The target was a HalOD1 output domain-containing protein from Halomicrobium, possibly a single domain of it: MSFNHGIYVLDGDDGDEWVTPRPVDEVVVDAVAASTDLERGDLDAIDAYADLDEVAAVVADGDRESVTFPVEGHEVTLTREGDVSVA

The starting binder was a nanobody, numbered here sequentially along its chain: QVQLVESGGGLVQAGGSLRLSCAASGSTFPIWAMGWYRQAPGKQRDFLAVIIRNGYAKYADSVKGRFTISRDNAKNTAYLQMNSLKVEDTAVYYCAAILNDPDLPIYWGQGTQVTVSS

In silico complex, binder last:
């Protein structure tokens, strides 16, 4: 899979639909694009910005509560719950 | 091929409790997400709860505070503890599983009947 590092988060509403797994790359890109003037074409894959082992320790293994890494001048925090905040 | 087997359903009086189990077989790795749906006669399946391998869980608003989902990764088994049961909780309860690939289908169990009498 060309954009898939095998690391997923839950994404979905509390509605009557099953929660869909989303690649962590997509979740981070969407959060940065939603919170900044950056567009999807301005961003690289998450492994350019973060250590994938640390990302997996948060969202896949649950060993850590969060991980923070820089994305094109913004501080991005990803939590065990799959929430992304951009500063 | 993954197979899911639910157990623990049955008849219970309102206000009572049941614990459902869902055992997954046919996978050499822990299932990424396991969850529970229910379907009452003539209705669509309703989402209840999901838990991922890292232990994070989400619940439908209708069952928050009454139902608790948990899992045992070593056994590839999910559990649904249902407390303060109401007659409207009567349904067939289905286990569901998602592997760590969004292009794969959702796997469903056969269902187990839960009947809550007043």
């Amino acid at each position: 899979m060309s954009f898939n590092h095998g690391i997923y988060v839950l994404d979905g509403d509390d509605g009557d639909e099953w929660v869909t797994p989303r690649p962590v790359d997509e979740v981070v890109v969407d959060a940065v694009a939603a919170s900044t003037d950056l567009e999807r074409g301005d961003l690289d894959a998450i492994d350019a910005y973060a250590d994938l082992d640390e990302v997996a320790a948060v969202v896949a293994d649950g060993d850590r509560e969060s991980v923070t890494f820089p994305v094109e001048g913004h501080e991005v925090t990803l939590t065990r719950e799959g929430d992304v905040s951009v500063a | 091929q993954v197979q899911l087997v639910e157990s623990g359903g049955g008849l219970v009086q309102a206000g009572g409790s049941l614990r459902l189990s869902c055992a997954a077989s046919g996978s050499t790795f822990p299932i990424w997400a396991m969850g529970w749906y229910r379907q009452a006669p003539g209705k669509q399946r309703d989402f209840l709860a999901v838990i991922i391998r890292n232990g994070y869980a989400k619940y439908a608003d209708s069952v928050k505070g009454r139902f608790t989902i948990s899992r045992d990764n070593a056994k590839n088994t999910a559990y649904l503890q249902m407390n303060s049961l109401k007659v409207e909780d009567t349904a067939v309860y289905y286990c569901a599983a998602i592997l760590n690939d969004p292009d794969l289908p959702i796997y469903w169990g056969q269902g187990t009947q839960v009947t809550v009498s007043s």

The site centered on the target's strand residues Tyr8, Val9, Leu10 and Pro21, with an acidic loop running from Asp11 to Thr20. Beside them lay a helix end at Val59 to Asp61 and a loop bearing Arg80 and Glu81. The binder initially laid Trp32 across the strand residues, rested Ile52 on Leu10, and reached the helix end with Asn54. Every binding effect described here, like every structure, was a computational prediction rather than a measurement.

The first step modeled Tyr56→Arg/Lys58→Arg/Pro102→Glu, which appeared to enhance binding. In CDR2, Arg56 kept the tyrosine's contacts with target Leu10 and Glu81 and added hydrogen bonds to their backbones. Arg58 stayed against Leu10, its backbone partner shifting from target Gly12 to Asp11. In CDR3, Glu102 gave up the proline's contact with target Tyr8. Long, positively charged hydrogen bond donors plausibly suited this acidic surface, though no substitution was tested alone. All three were carried forward.

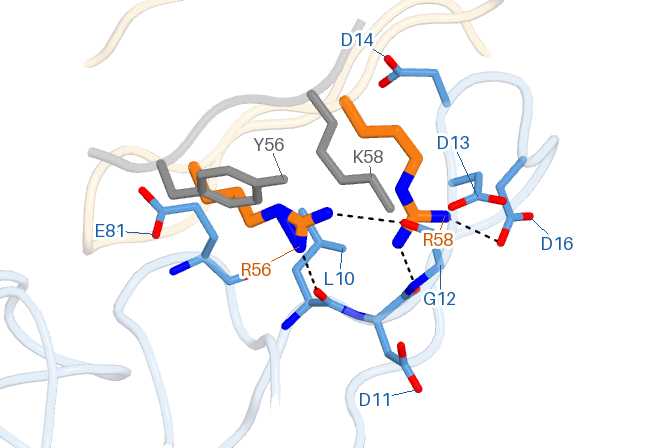
Lys58→Arg and Tyr56→Arg near target Leu10, Asp11, Gly12 and Glu81, with old side chains gray, new ones orange and target residues blue. These views use one predicted model apiece and draw its polar contacts as dashes; a bond that most other predictions lack is treated as absent in the text.

The predicted affinity conferred by Trp32→Ser/Ile52→Leu/Asn54→Thr fell far below that of the best design so far. Trp32, in CDR1, had covered target Tyr8, Val9, Leu10, Val19 and Pro21. In CDR2, Ile52 had touched Leu10, and Asn54 had hydrogen bonded to the backbones of target Val59 and Arg80. The variant could not be placed reliably, so its contacts were unknown, but serine probably left much of the tryptophan's patch uncovered.

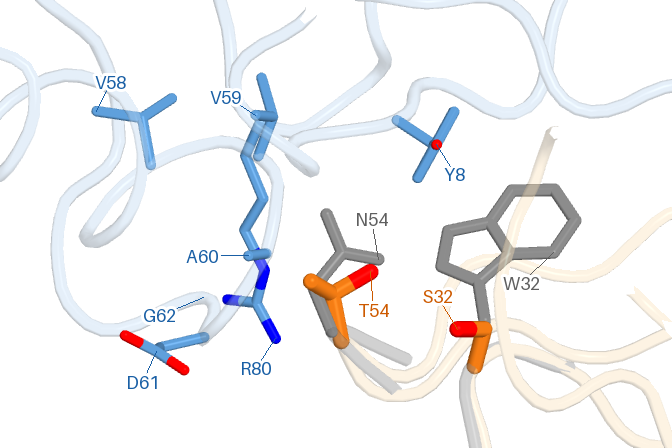
Asn54→Thr and Trp32→Ser overlaid on the earlier pose, near target Tyr8, Val59 and Arg80.

Arg53→Lys/Asn54→Arg/Arg58→Leu, all in the binder's CDR2, greatly weakened predicted binding. Arg53 had formed a salt bridge with target Asp61, and Arg58 a hydrogen bond to the Asp11 backbone. No dependable complex emerged. Lysine kept the charge at 53, but arginine may have been too long for Asn54's backbone partners, and a leucine side chain cannot hydrogen bond.

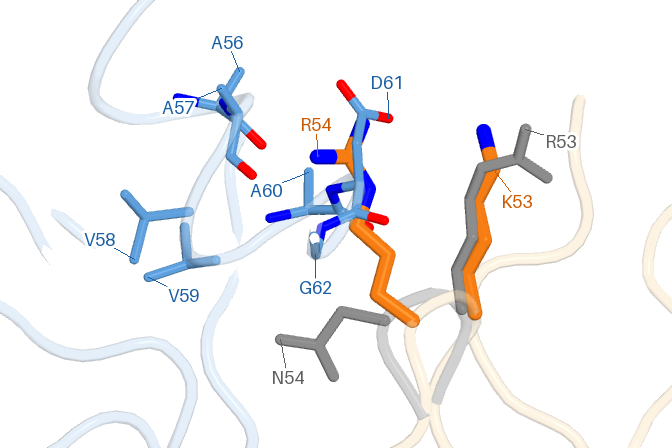
Asn54→Arg and Arg53→Lys overlaid on the earlier pose, near target Val59, Ala60 and Asp61.

Carrying Arg53→Leu/Asn54→Leu/Asn100→Lys, the binder was expected to attach far less firmly. The leucines removed the polar groups that had engaged the target's helix end. In CDR3, Asn100 had bonded to the backbone of target Gly6 and leaned on Tyr8. The variant's position was uncertain, and disturbing polar contacts in both loops was a likely cause.

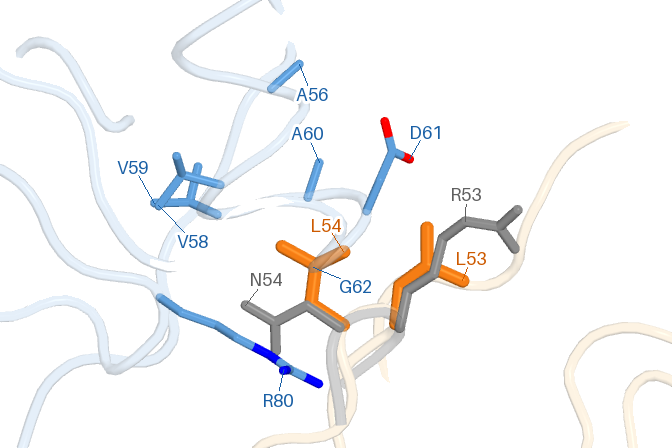
Asn54→Leu and Arg53→Leu overlaid on the earlier pose, near target Val59, Asp61 and Arg80.

When Trp32→Phe/Asn54→Leu/Arg56→Asp was modeled, it appeared to impair binding severely, leaving no credible binding mode. Phenylalanine offered the target's strands a smaller ring, leucine could not reproduce Asn54's side-chain hydrogen bonds, and aspartate put a negative charge where arginine had met target Glu81. Any of these could have contributed.

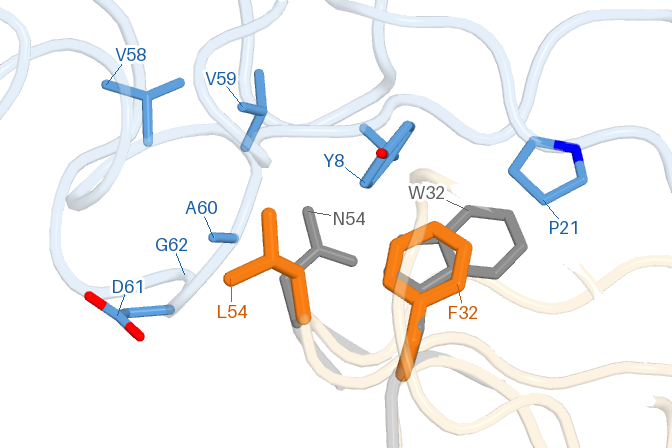
Trp32→Phe and Asn54→Leu overlaid on the earlier pose, near target Tyr8, Pro21 and Val59.

The computed affinity with Ile52→Trp/Tyr59→Trp/Leu104→Phe trailed that of the best design so far. Ile52 had rested on target Leu10, Tyr59 in CDR2 had grazed target Gly15, and Leu104 in CDR3 had lain against target Tyr8 and Pro21. Every replacement was bulkier, which suggested crowding, although the structure was too uncertain to show it.

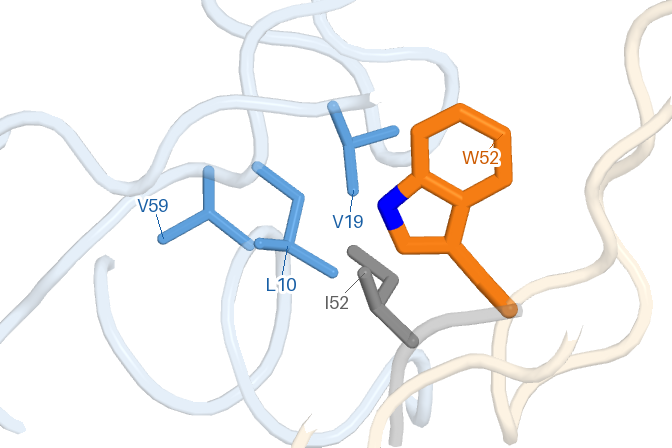
Ile52→Trp near target Leu10, Val19 and Val59.

Val50→Ile/Ala57→Tyr/Arg58→Leu in the binder's CDR2 weakened predicted binding. Val50 had touched target Val19, while Ala57 had lacked a steady partner. The new contacts could not be established. Losing Arg58's charge and hydrogen bond beside the acidic loop was one plausible cost, and the added bulk at 50 and 57 was another.

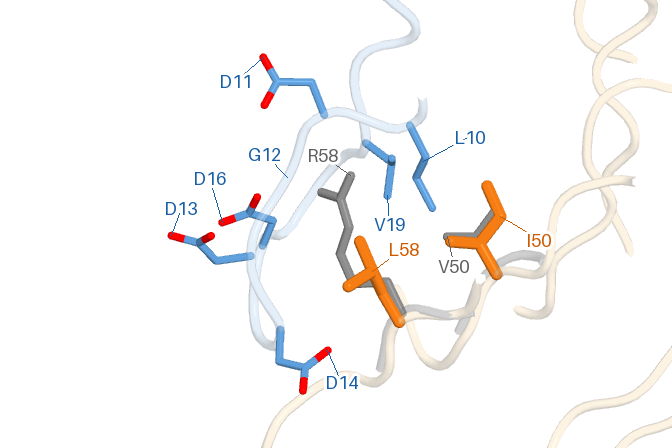
Arg58→Leu and Val50→Ile near target Leu10, Asp11 and Val19.

With Arg56→Tyr/Arg58→Lys/Leu104→Gly, the binder was predicted to hold the target much less firmly, and it found no well-defined position. Residues 56 and 58 reverted to their starting side chains, undoing the arginines that had bonded to the target backbone. Glycine also removed the side chain that had covered target Tyr8 and Pro21, which may have deepened the loss.

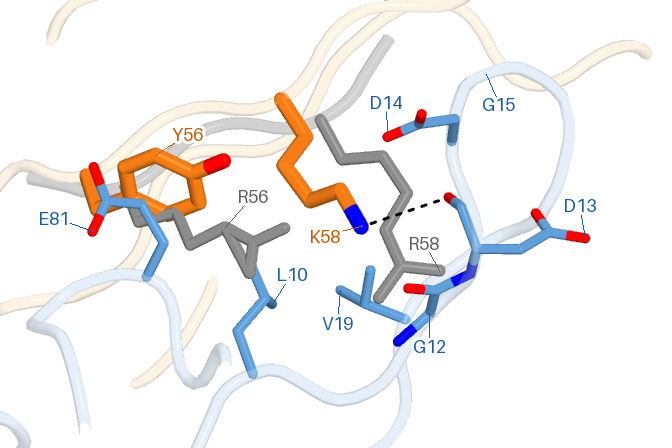
Arg58→Lys and Arg56→Tyr near target Leu10, Gly12 and Glu81.

The next step modeled Ile52→Val/Arg56→Tyr/Leu104→Ile, which appeared to impair binding. Valine shortened the side chain facing target Leu10, tyrosine replaced an arginine bonded to the Leu10 and Glu81 backbones, and isoleucine moved the branch point beside target Tyr8 and Pro21. Exact shape may have mattered, but without a trustworthy complex the cause stayed open.

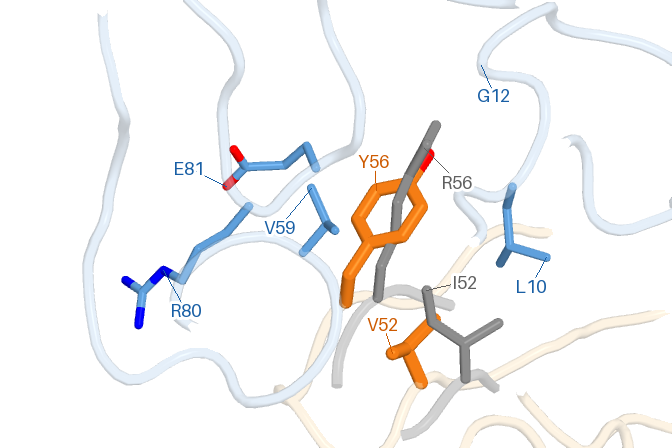
Arg56→Tyr and Ile52→Val near target Leu10, Val59 and Glu81.

The affinity predicted for Trp32→Tyr/Val50→Ala/Asn54→Gln lagged far behind that of the best design so far. No reliable arrangement was found. The smaller residues at 32 and 50 probably thinned the packing around target Val19. Glutamine kept the amide at 54 but carried it one carbon farther out, perhaps overshooting the backbones of target Val59 and Arg80.

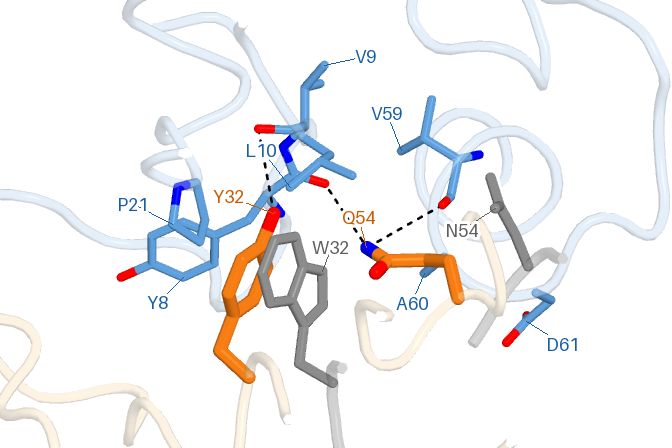
Asn54→Gln and Trp32→Tyr near target Tyr8, Leu10, Pro21 and Val59.

Asn54→Leu/Tyr59→Gln/Ile98→Val in the binder weakened computed binding and left the complex unresolved. Tyr59 had only brushed target Gly15, and Ile98 in CDR3 had contacted target Pro21. The loss of Asn54's amide seemed the likeliest cause, though this step did not isolate it.

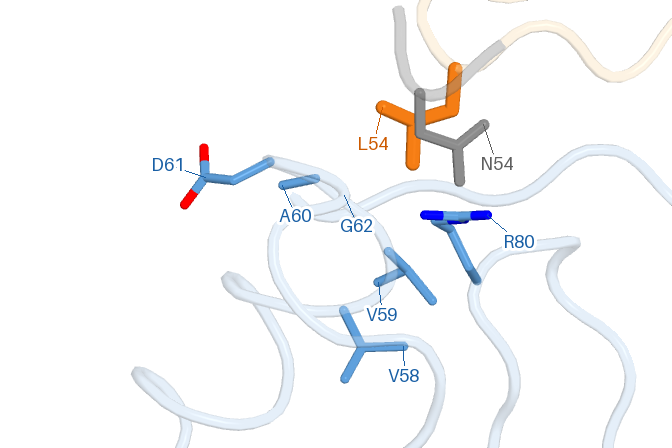
Asn54→Leu near target Val59, Ala60, Asp61 and Arg80.

Carrying Ile52→Pro alone, the binder was expected to attach far less firmly. Isoleucine had supplied a hydrophobic contact with target Leu10, and the variant had no convincing placement. Proline restricts the backbone and lacks an amide hydrogen, so it may also have distorted the stretch of CDR2 that presented Arg53 and Asn54.

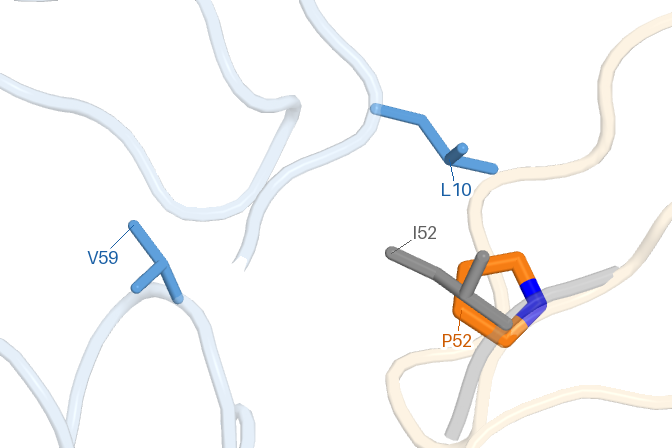
Ile52→Pro near target Leu10 and Val59.

As modeled, Asn54→Gly/Arg56→Tyr/Asn100→Ser appeared to impair binding. Each original side chain had hydrogen bonded to the target backbone: Asn54 at Val59 and Arg80, Arg56 at Leu10 and Glu81, and Asn100 at Gly6. The replacements probably lacked the reach or geometry to do the same, though their contacts remained undetermined.

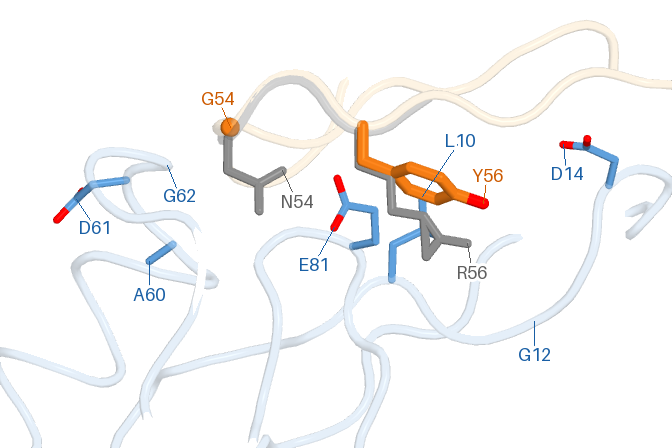
Asn54→Gly and Arg56→Tyr overlaid on the earlier pose, near target Leu10, Asp61 and Glu81.

The predicted affinity conferred by Gly35→Met exceeded that of the best design so far. Glycine at this CDR1 position had made no steady contact, whereas methionine reached target Val19. Framework Phe47 exchanged its contact with target Asp16 for one with Val19. Arg58 gained a hydrogen bond to the backbone of target Trp18, and the backbone of binder Tyr59 gained one to target Asp14. The flexible, nonpolar side chain probably filled spare room and helped seat the target loop. Met35 was carried forward.

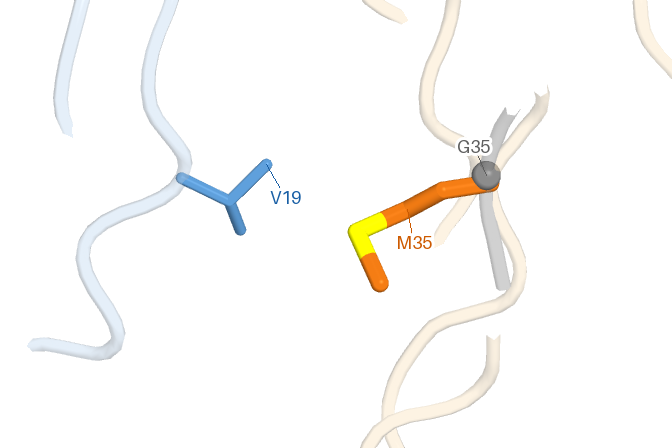
Gly35→Met near target Val19.

Arg53→Ser in the binder's CDR2 sharply weakened predicted binding. The salt bridge to target Asp61 gave way to a hydrogen bond with the Ala60 backbone. Binder Val50, Asn54 and Arg58 lost contact with target Leu10, Asp61 and Asp14, respectively, while binder Trp108 gained contact with target Trp18. This single substitution suggested that the charge pair helped position CDR2, and that the new contacts were a poor exchange for it.

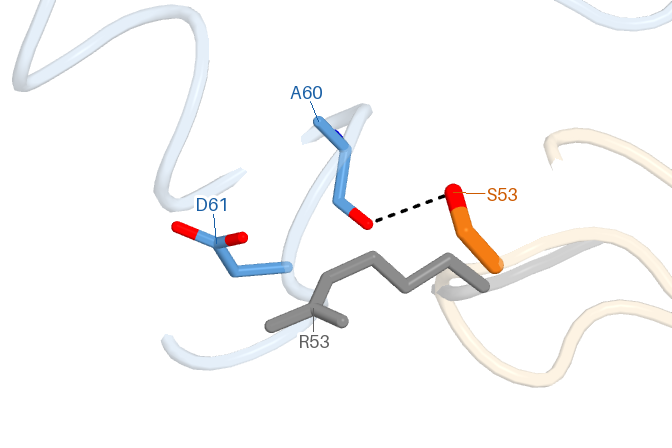
Arg53→Ser near target Ala60 and Asp61.

Carrying Arg56→Val/Asp101→Thr/Ile106→Gln, the binder was predicted to attach more firmly. Arg56 had by then been touching target Leu10 and Glu81 and bonding to the Gly12 and Glu81 backbones, and valine kept only the packing against Glu81. In CDR3, Thr101 grazed target Tyr8 where aspartate had lacked a steady partner, and neither residue at 106 made a lasting contact. Backbone hydrogen bonds from binder Asn54 to target Ala60, and from binder Tyr59 to target Asp14 and Gly15, disappeared. The contacts therefore did not explain the gain, although removing Asp101's charge near an acidic target may have helped. All three substitutions were kept.

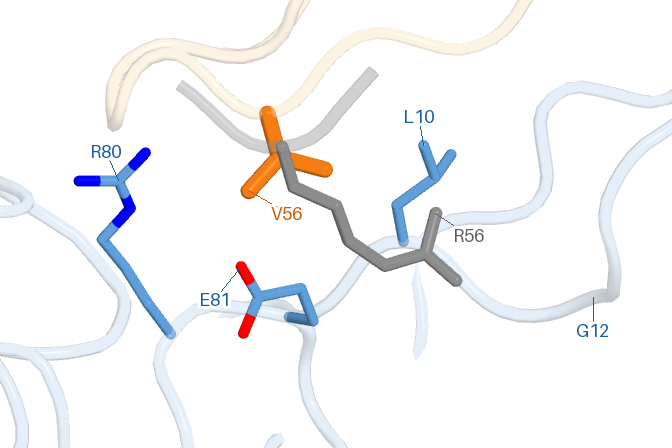
Arg56→Val near target Leu10, Gly12, Arg80 and Glu81.

The best design overall thus differed from the start by Gly35→Met/Tyr56→Val/Lys58→Arg/Asp101→Thr/Pro102→Glu/Ile106→Gln. Its predicted binding was far better than the starting binder's, and its interface was modeled with moderate confidence. Its sequence was: QVQLVESGGGLVQAGGSLRLSCAASGSTFPIWAMMWYRQAPGKQRDFLAVIIRNGVARYADSVKGRFTISRDNAKNTAYLQMNSLKVEDTAVYYCAAILNTEDLPQYWGQGTQVTVSS

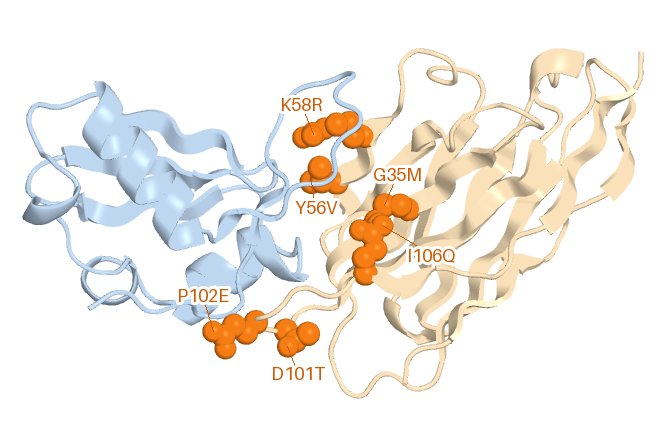
The whole final complex, with the target pale blue, the binder pale orange and side chains that differ from the start as orange spheres.

The predictions favored a binder that covered the target's Tyr8, Leu10, Val19 and Pro21 with closely fitted hydrophobic side chains. Trp32 supplied a broad aromatic face, supported by Phe47, Val50, Ile52, Ile98 and Leu104. Met35, reaching Val19, was the only improvement shown by a lone substitution.

Around that core, they favored polar groups matched to the target's acids and exposed backbone. Binder Arg53 paired with target Asp61, and framework Lys64, never varied, with target Asp14. Arg58 bonded along the acidic loop, while the short amides of Asn54 and Asn100 met the target backbone at Val59 and Arg80 and at Gly6, respectively. Every variant that replaced Asn54 fared worse, though each carried other changes. Position 56 was more permissive, with both arginine and valine appearing in improved designs.

The predictions argued most directly against proline at 52 and against trading Arg53's salt bridge for a serine. Less directly, through combined substitutions, they disfavored shrinking Trp32, reshaping Ile52 or Leu104, replacing Asn54 or Arg58 with leucine, and placing an acid at 56 beside target Glu81.